The target was a bacterial phosphohydrolase.

Target sequence: MTEPKQGWFQTSTGTQFTLPNFNPRLIDIEDIAHALSQQCRFNGHTWNFYSVAEHSVRVSKEVPVEDRLWGLLHDASEAYLGDVVKPLKVLLPDYQKMEDDLMRVICGVFDLPSRMPESVKRADLVLLATERRDMTFDLDSNNVAVWDDLVGVDPLVGRISSWSYIEAKQRFLQRFEELT

Starting nanobody, numbered sequentially rather than by an antibody scheme: QVQLVESGGGSVQAGGSLRLSCAASGRTFRRYDMAWFRQAPGKERENVAVIRGYTGRTYYAESVKGRFTISRDNAKNTVYLQMNSLKPEDTAVYYCAALVLLPEDGFSESDAEYWGQGTQVTVSS

Folding the sequences together gives this model.
Amino acid sequence: MTEPKQGWFQTSTGTQFTLPNFNPRLIDIEDIAHALSQQCRFNGHTWNFYSVAEHSVRVSKEVPVEDRLWGLLHDASEAYLGDVVKPLKVLLPDYQKMEDDLMRVICGVFDLPSRMPESVKRADLVLLATERRDMTFDLDSNNVAVWDDLVGVDPLVGRISSWSYIEAKQRFLQRFEELT
Amino acid sequence: QVQLVESGGGSVQAGGSLRLSCAASGRTFRRYDMAWFRQAPGKERENVAVIRGYTGRTYYAESVKGRFTISRDNAKNTVYLQMNSLKPEDTAVYYCAALVLLPEDGFSESDAEYWGQGTQVTVSS
């Protein structure tokens, strides 16, 4: 079995981040917060800018205290690999493996259990339902696409008023400080 | 590159206390796990204590549990070792180290990327 060649790219802190063999020393919360704050949810198809960083902060607020850091960091691998929509990711098994491997490395860096808690999975779905309600186009009844993952999932009561990328980064880092 | 400078070593009678400091240079101090190691004459260097960079979780060698406390001040890029109830067996050169991601089962000197020069601690009976 042939090992893939190592590649690299420069992160926002100037780190030479290498892949596919991930070096945990290169994981940096500043890079995570920076990159996630500039990454659009829903591949950019929301009404207004809505970042993965904001999503992550909101998920962290909907889980029990022991799971809050996992909630904040559940999409942290996307800071390095980008956000790939699920239908495409299913077609890319090598990408999925790299994402899983990187998330395992991230979990080690931040003392998180290697499996995502069920509370985080549920909160992620609740936020997805809330975000669909508040950040995506309101679908008319005659041609509404059914979001299978959201069947039976109630959104949060409060409405989302999205953050700028600057505020999203600040709040992500503040939340990280609160939870560590 | 990370540079580590220890201070606070010295001589003390058994039962006494010392506080070691390790000042770190470098702009990413927080993401390093920091450790204290020690080496007594004729013995292998051993891990004494570790503190995780991001979480602050601590680990101690069994021989020092309850007597030593590791802490860090990320604003000052400094890690500390408070050593109480010192015993002659604690006599050693103490080294500060910055570590790569640690294996789940333990901490060894091979996990250290950067080392300080060491500071002598002598505990007399």

All structures and binding effects described here came from computational prediction, not from laboratory measurement.

The first variant was R27L/R52L/Y54G. In the starting design, which served as the initial reference, binder R27 in CDR1 hydrogen-bonded to the backbone of target T13. In CDR2, R52 bonded to the backbone of target G108 and V109 and formed a salt bridge with D111, while Y54 bonded to the backbone of target I29 and lay against I29, V109, F110 and F176. The model suggested that these changes left affinity far lower than before. No reliable binding pose emerged. Losing both a charge pair and a well-packed ring was the likely cause.

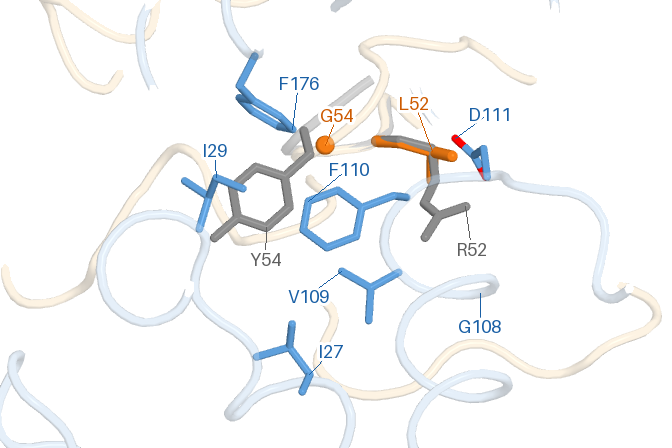
Y54G and R52L overlaid on the reference pose near target I29, D111 and F176, with old side chains gray, new ones orange and target residues blue. Dashes in these pictures mark polar contacts in a single prediction; the text follows the consensus of the predictions, so the two can differ.

Next came R31K/L101Q. Binder R31 in CDR1 bonded to the backbone of target R25 and paired with D28, whereas L101 in CDR3 only grazed target P24 and G108. This variant was expected to bind more tightly and became the reference. K31 kept the backbone bond and salt bridge, and Q101 hydrogen-bonded to the backbone of target P24 and I27 while resting against V109. Binder P103 gained packing with target P24, and binder E113 lost its packing with target R25. The glutamine amide plausibly helped by satisfying backbone groups that leucine could not.

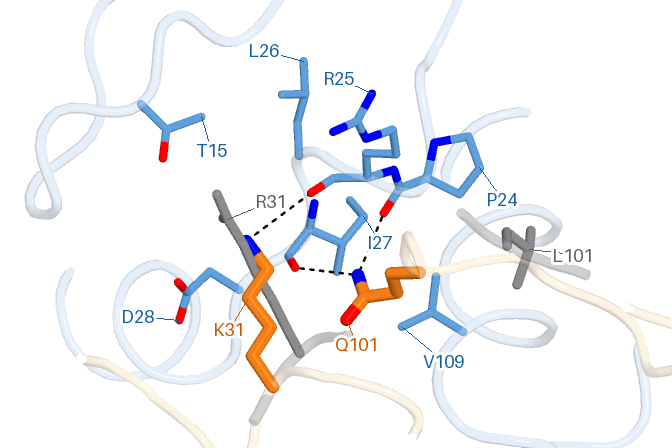
R31K and L101Q beside target P24, R25, I27, D28 and V109.

Y54F/R57Q/L102H removed the hydroxyl from the tyrosine beside target I29, replaced an arginine lying against target D111, and changed a leucine that skimmed target G108. Its predicted affinity was far lower than the reference's. The binder could not be placed with confidence. Because phenylalanine retained the ring, the hydroxyl's hydrogen bond may have mattered, though either accompanying change could have contributed.

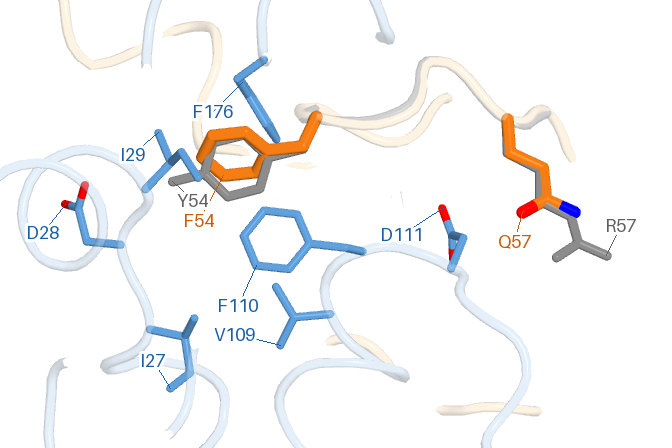
Y54F and R57Q on the reference pose, near target I29, F110, D111 and F176.

In R52F/R57H/V100T, both CDR2 arginines contacting target D111 were replaced, along with the CDR3 valine resting on target R25. The model put affinity far below the reference's and gave no dependable pose. Binder Y54 was intact, so it apparently could not hold the complex together alone. Removing positive charge beside the target aspartate was a reasonable explanation.

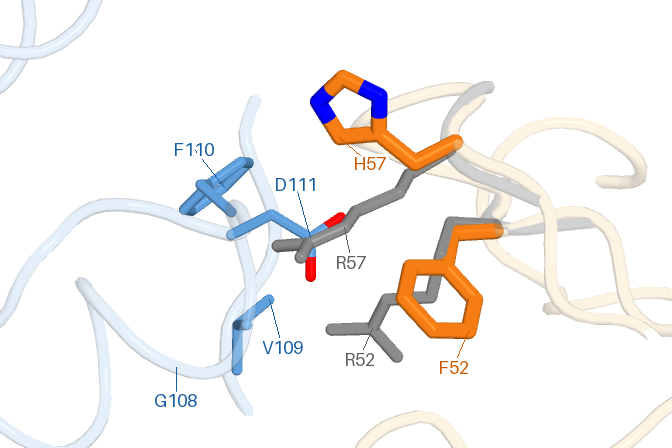
R52F and R57H on the reference pose, beside target G108, V109 and D111.

R52K/Y54S/Q101N shortened three side chains that bonded to the target backbone, at G108 and V109, at I29, and at P24 and I27, respectively. The variant was expected to bind far less tightly, and its contacts were uncertain. All three replacements could still donate hydrogen bonds, but may have lacked the reach, and serine offered no ring for packing.

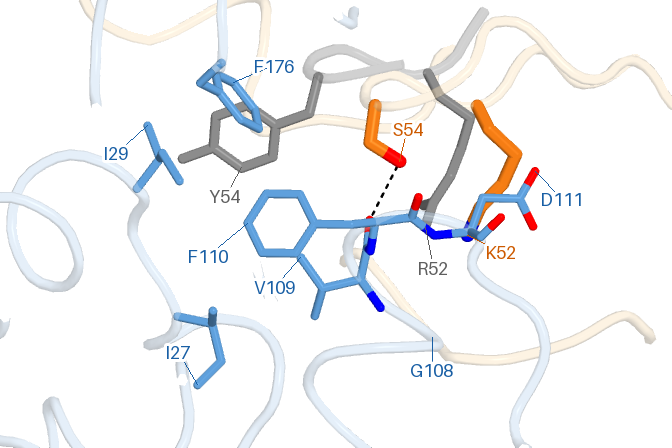
Y54S and R52K with target I29, G108, V109, D111 and F176.

R30K/Y54M/T55Y/Y59V combined a change at Y54 with three others. Binder R30 paired with target E177 and bonded to T180, binder T55 touched target F110 and bonded to D111, and binder Y59 lightly brushed target D111. Computed affinity fell steeply, with no settled pose. Methionine could not reproduce the tyrosine's hydrogen bond, and a bulky ring at position 55 may have crowded the loop.

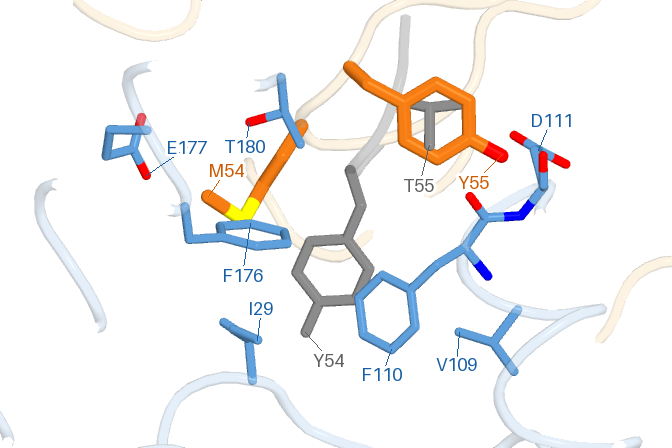
Y54M and T55Y on the reference pose, near target I29, F110, D111 and F176.

P103A/A112F/E113D lay entirely in CDR3. P103 sat against target P24 and G108, A112 had no consistent partner, and E113 formed a salt bridge with target R25. The model suggested higher affinity than before, and all three changes were carried forward. A103 and D113 preserved their predecessors' contacts, F112 found none that lasted, and binder R52 lost its bond to target G108. These contacts did not explain the gain.

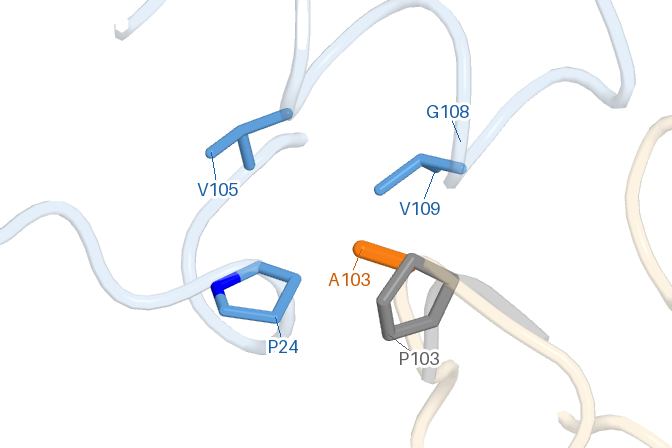
P103A beside target P24, V105, G108 and V109.

Y54K/V100H/Y105E changed the tyrosine in the target's hydrophobic patch, the valine against target R25, and a tyrosine at the fringe of target D111. Much weaker binding was predicted, without a trustworthy pose. A charged lysine would probably be costly among nonpolar side chains, and the new glutamate may have been repelled by target D111.

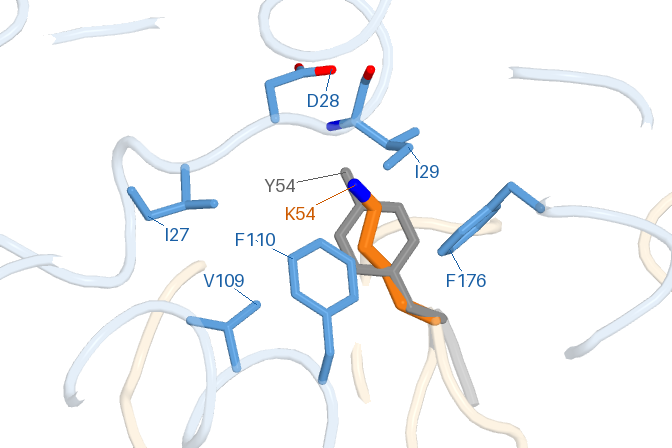
Y54K on the reference pose, among target I29, V109, F110 and F176.

The same lysine appeared in Y54K/R57H/A103G/Y105F. Binder R57 and, more faintly, Y105 had touched target D111, while A103 had met target P24 and G108. Modelled affinity was far below the reference's, and no contacts could be assigned reliably. The shared Y54K was the natural suspect, although glycine also removed a packing methyl group and could have loosened CDR3.

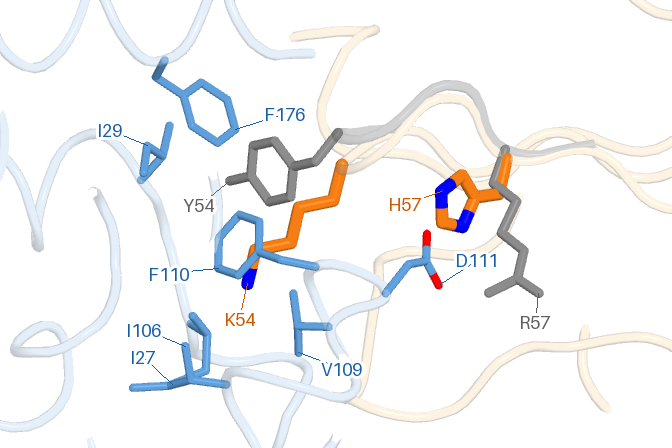
Y54K and R57H on the reference pose, near target I29, F110, D111 and F176.

Y54E/L99D/A103V put acids in place of the packed tyrosine and a leucine that scarcely reached target R25, and enlarged the alanine beside target P24 and G108. The model indicated a large loss of affinity and found no convincing pose. Negative charge seemed no better suited to the hydrophobic patch than positive charge, presumably because either must shed water to enter.

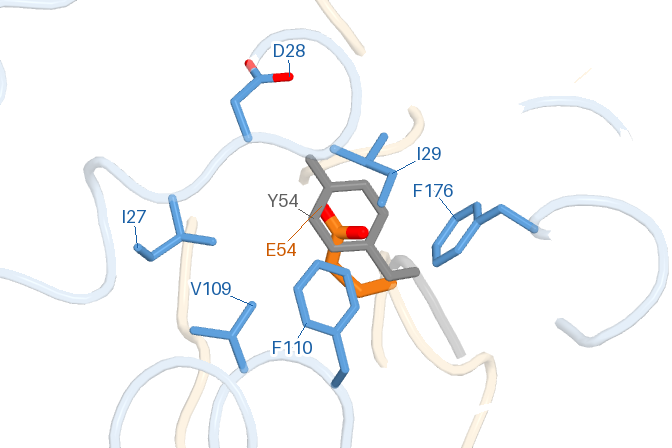
Y54E on the reference pose, near target D28, I29, F110 and F176.

A103M/Y105W/D113Q changed that same alanine, the tyrosine bordering target D111, and the aspartate paired with target R25. The variant was expected to bind less tightly, though the drop was not as severe. M103 lay against target P24 and V105 instead of P24 and G108, W105 made no lasting contact, and Q113 only brushed target R25. The missing salt bridge was a likely cause, but the two larger side chains could not be excluded.

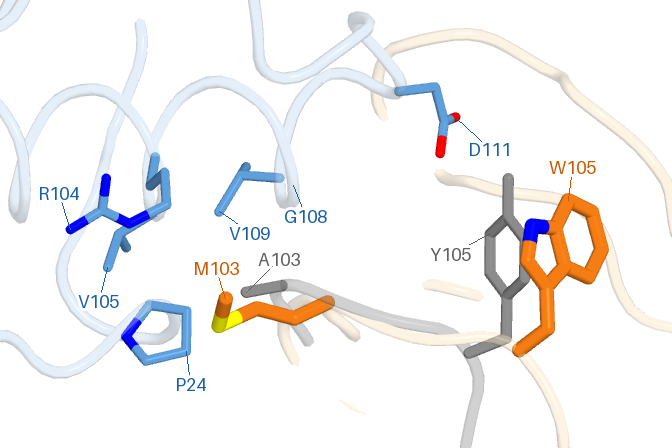
A103M and Y105W with target P24, V105, G108 and D111.

In R30K/Y54K/L102V, the original arginine had engaged target E177 and T180, the tyrosine had occupied the hydrophobic patch, and the leucine had made glancing contacts with target P24, R25, G108 and V109. Predicted affinity was far lower, and the pose was unresolved. With two fairly conservative changes alongside it, Y54K again seemed the most probable cause.

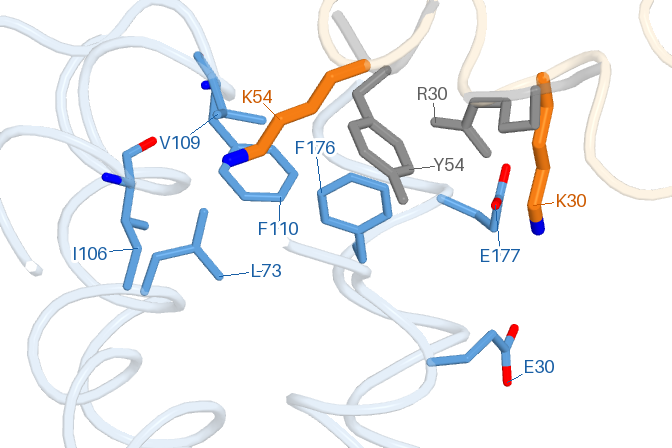
Y54K and R30K on the reference pose, near target V109, F110, F176 and E177.

Y32V/V100E/L102N/E109P followed. Binder V100 rested against target R25 and L102 touched the target only lightly, while binder Y32 and E109 had no stable contacts in the reference. The model suggested that affinity rose, making this the new reference. E100 kept the packing against target R25 and added a salt bridge, giving that arginine a second acidic partner alongside binder D113. Binder R52 regained its bond to target G108. N102 remained peripheral and V32 and P109 unengaged, so the new charge pair was the simplest explanation, although it was not tested alone.

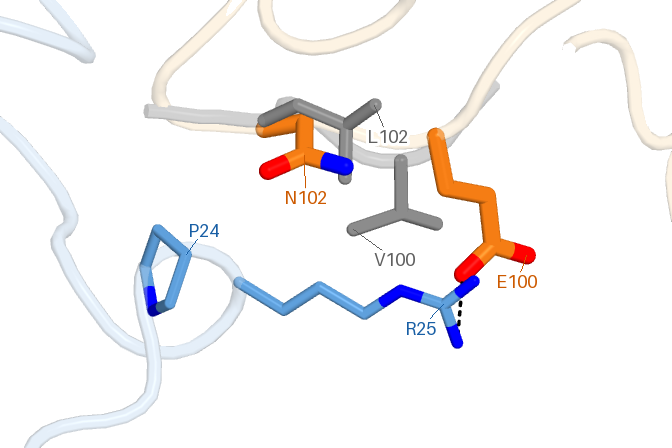
L102N and V100E beside target P24 and R25.

K31W/Y59T/D113I changed a lysine that paired with target D28 and bonded to the backbone of R25 and I27, a tyrosine grazing target D111, and an aspartate paired with target R25. Binding was expected to be far weaker, and no clear pose formed. Nonpolar replacements could maintain neither salt bridge, which suggested that these charges mattered even with binder R52 and Y54 present.

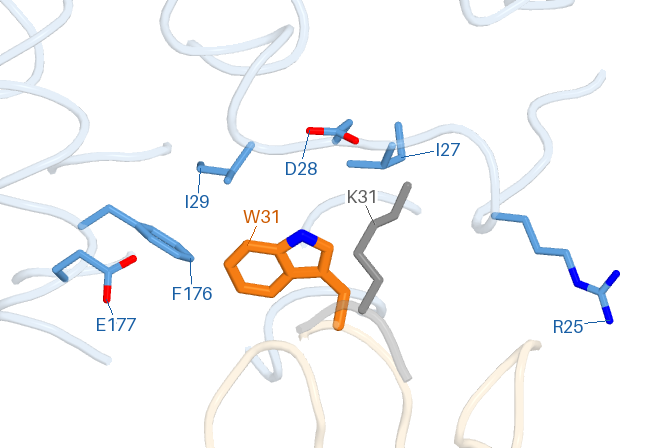
K31W on the reference pose, near target R25, I27 and D28.

R30L/R52W/E100R altered the binder's salt-bridge partners for target E177, D111 and R25, respectively. Its computed affinity was much lower than the reference's, with no credible placement. Besides removing three charge pairs, the changes would have set an arginine against target R25, probably turning attraction into repulsion.

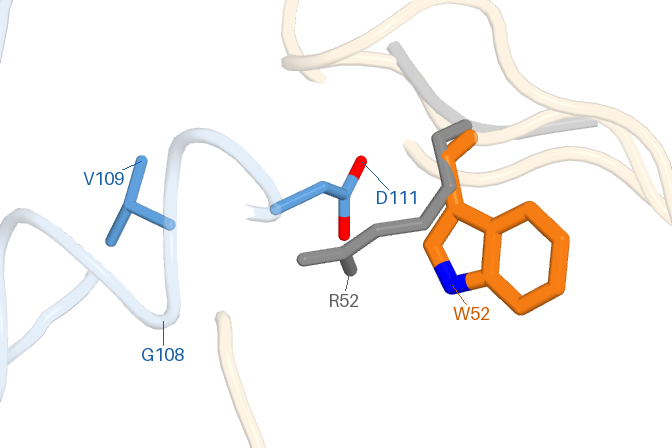
R52W on the reference pose, beside target G108, V109 and D111.

D33N/G106T/F107Y involved one CDR1 and two CDR3 residues, none in regular contact with the target. The model indicated higher affinity, and the variant became the reference. The new side chains were likewise unengaged. Binder Q101 shifted its packing from target V109 to R25, and binder R52 lost its bond to target V109. An indirect effect on loop shape was possible, but the contacts offered no clear reason.

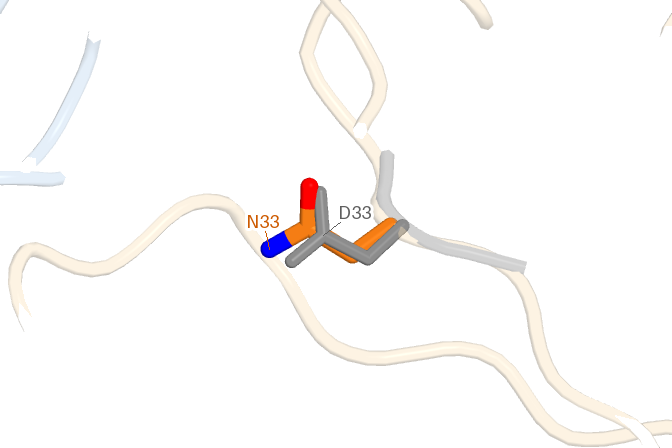
D33N, with no target residue near enough to be drawn.

R30M/Y54F/R57K/N102L changed the arginine at target E177 and T180, the tyrosine bonded to target I29, the arginine against target D111, and an asparagine skirting target P24, G108 and V109. The variant was predicted to bind far less tightly and lacked a reliable pose. As with the earlier Y54F variant, this fitted a role for the hydroxyl, although the loss of R30's salt bridge could also have been responsible.

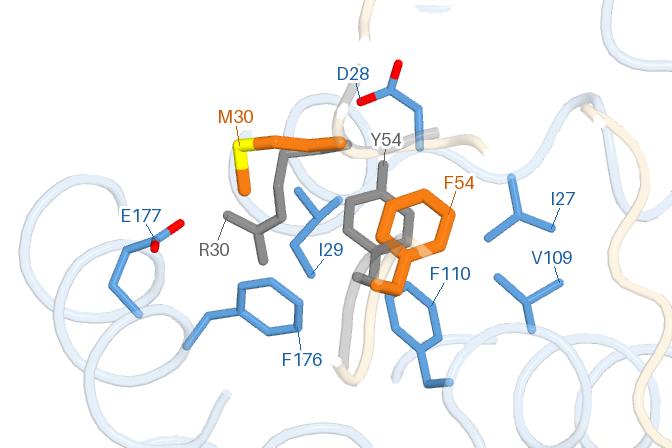
Y54F and R30M on the reference pose, near target I29, F110, F176 and E177.

The best design overall carried R31K/Y32V/D33N/V100E/L101Q/L102N/P103A/D105Y/G106T/F107Y/E109P/A112F/E113D. It had a confidently modelled interface and was predicted to bind far better than the starting nanobody.

Final sequence: QVQLVESGGGSVQAGGSLRLSCAASGRTFRKVNMAWFRQAPGKERENVAVIRGYTGRTYYAESVKGRFTISRDNAKNTVYLQMNSLKPEDTAVYYCAALEQNAEYTYSPSDFDYWGQGTQVTVSS

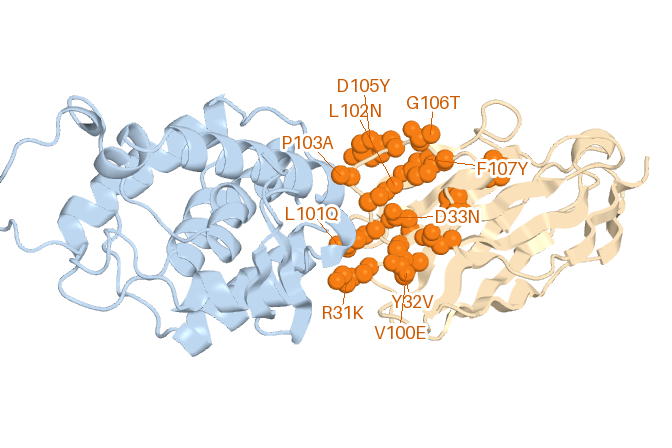
The whole final complex, with the target pale blue, the binder pale orange and side chains that differ from the start shown as orange spheres.

Taken together, the predictions favored a tyrosine at binder position 54, bonded to the backbone of target I29 with its ring against I29, V109, F110 and F176. Around target D111, they favored binder R52 for the salt bridge, T55 for a compact hydrogen bond and R57 for packing, joined in the final design by a hydrogen bond from Y105. Elsewhere they favored complementary charges: binder R30 and K31 facing target E177 and D28, and binder E100 and D113 facing target R25. A glutamine at binder position 101 suited the backbone of target P24 and I27, and a small residue at 103 fitted against target P24 and G108.

The predictions disfavored charge in the hydrophobic patch, shortened backbone-bonding side chains at positions 52, 54 and 101, and neutralized or reversed salt bridges. Every variant that replaced binder R52 or Y54 was predicted to bind far worse, even with a close chemical relative. Because changes always came in groups, these preferences were inferred from recurring patterns and were not established for any single residue.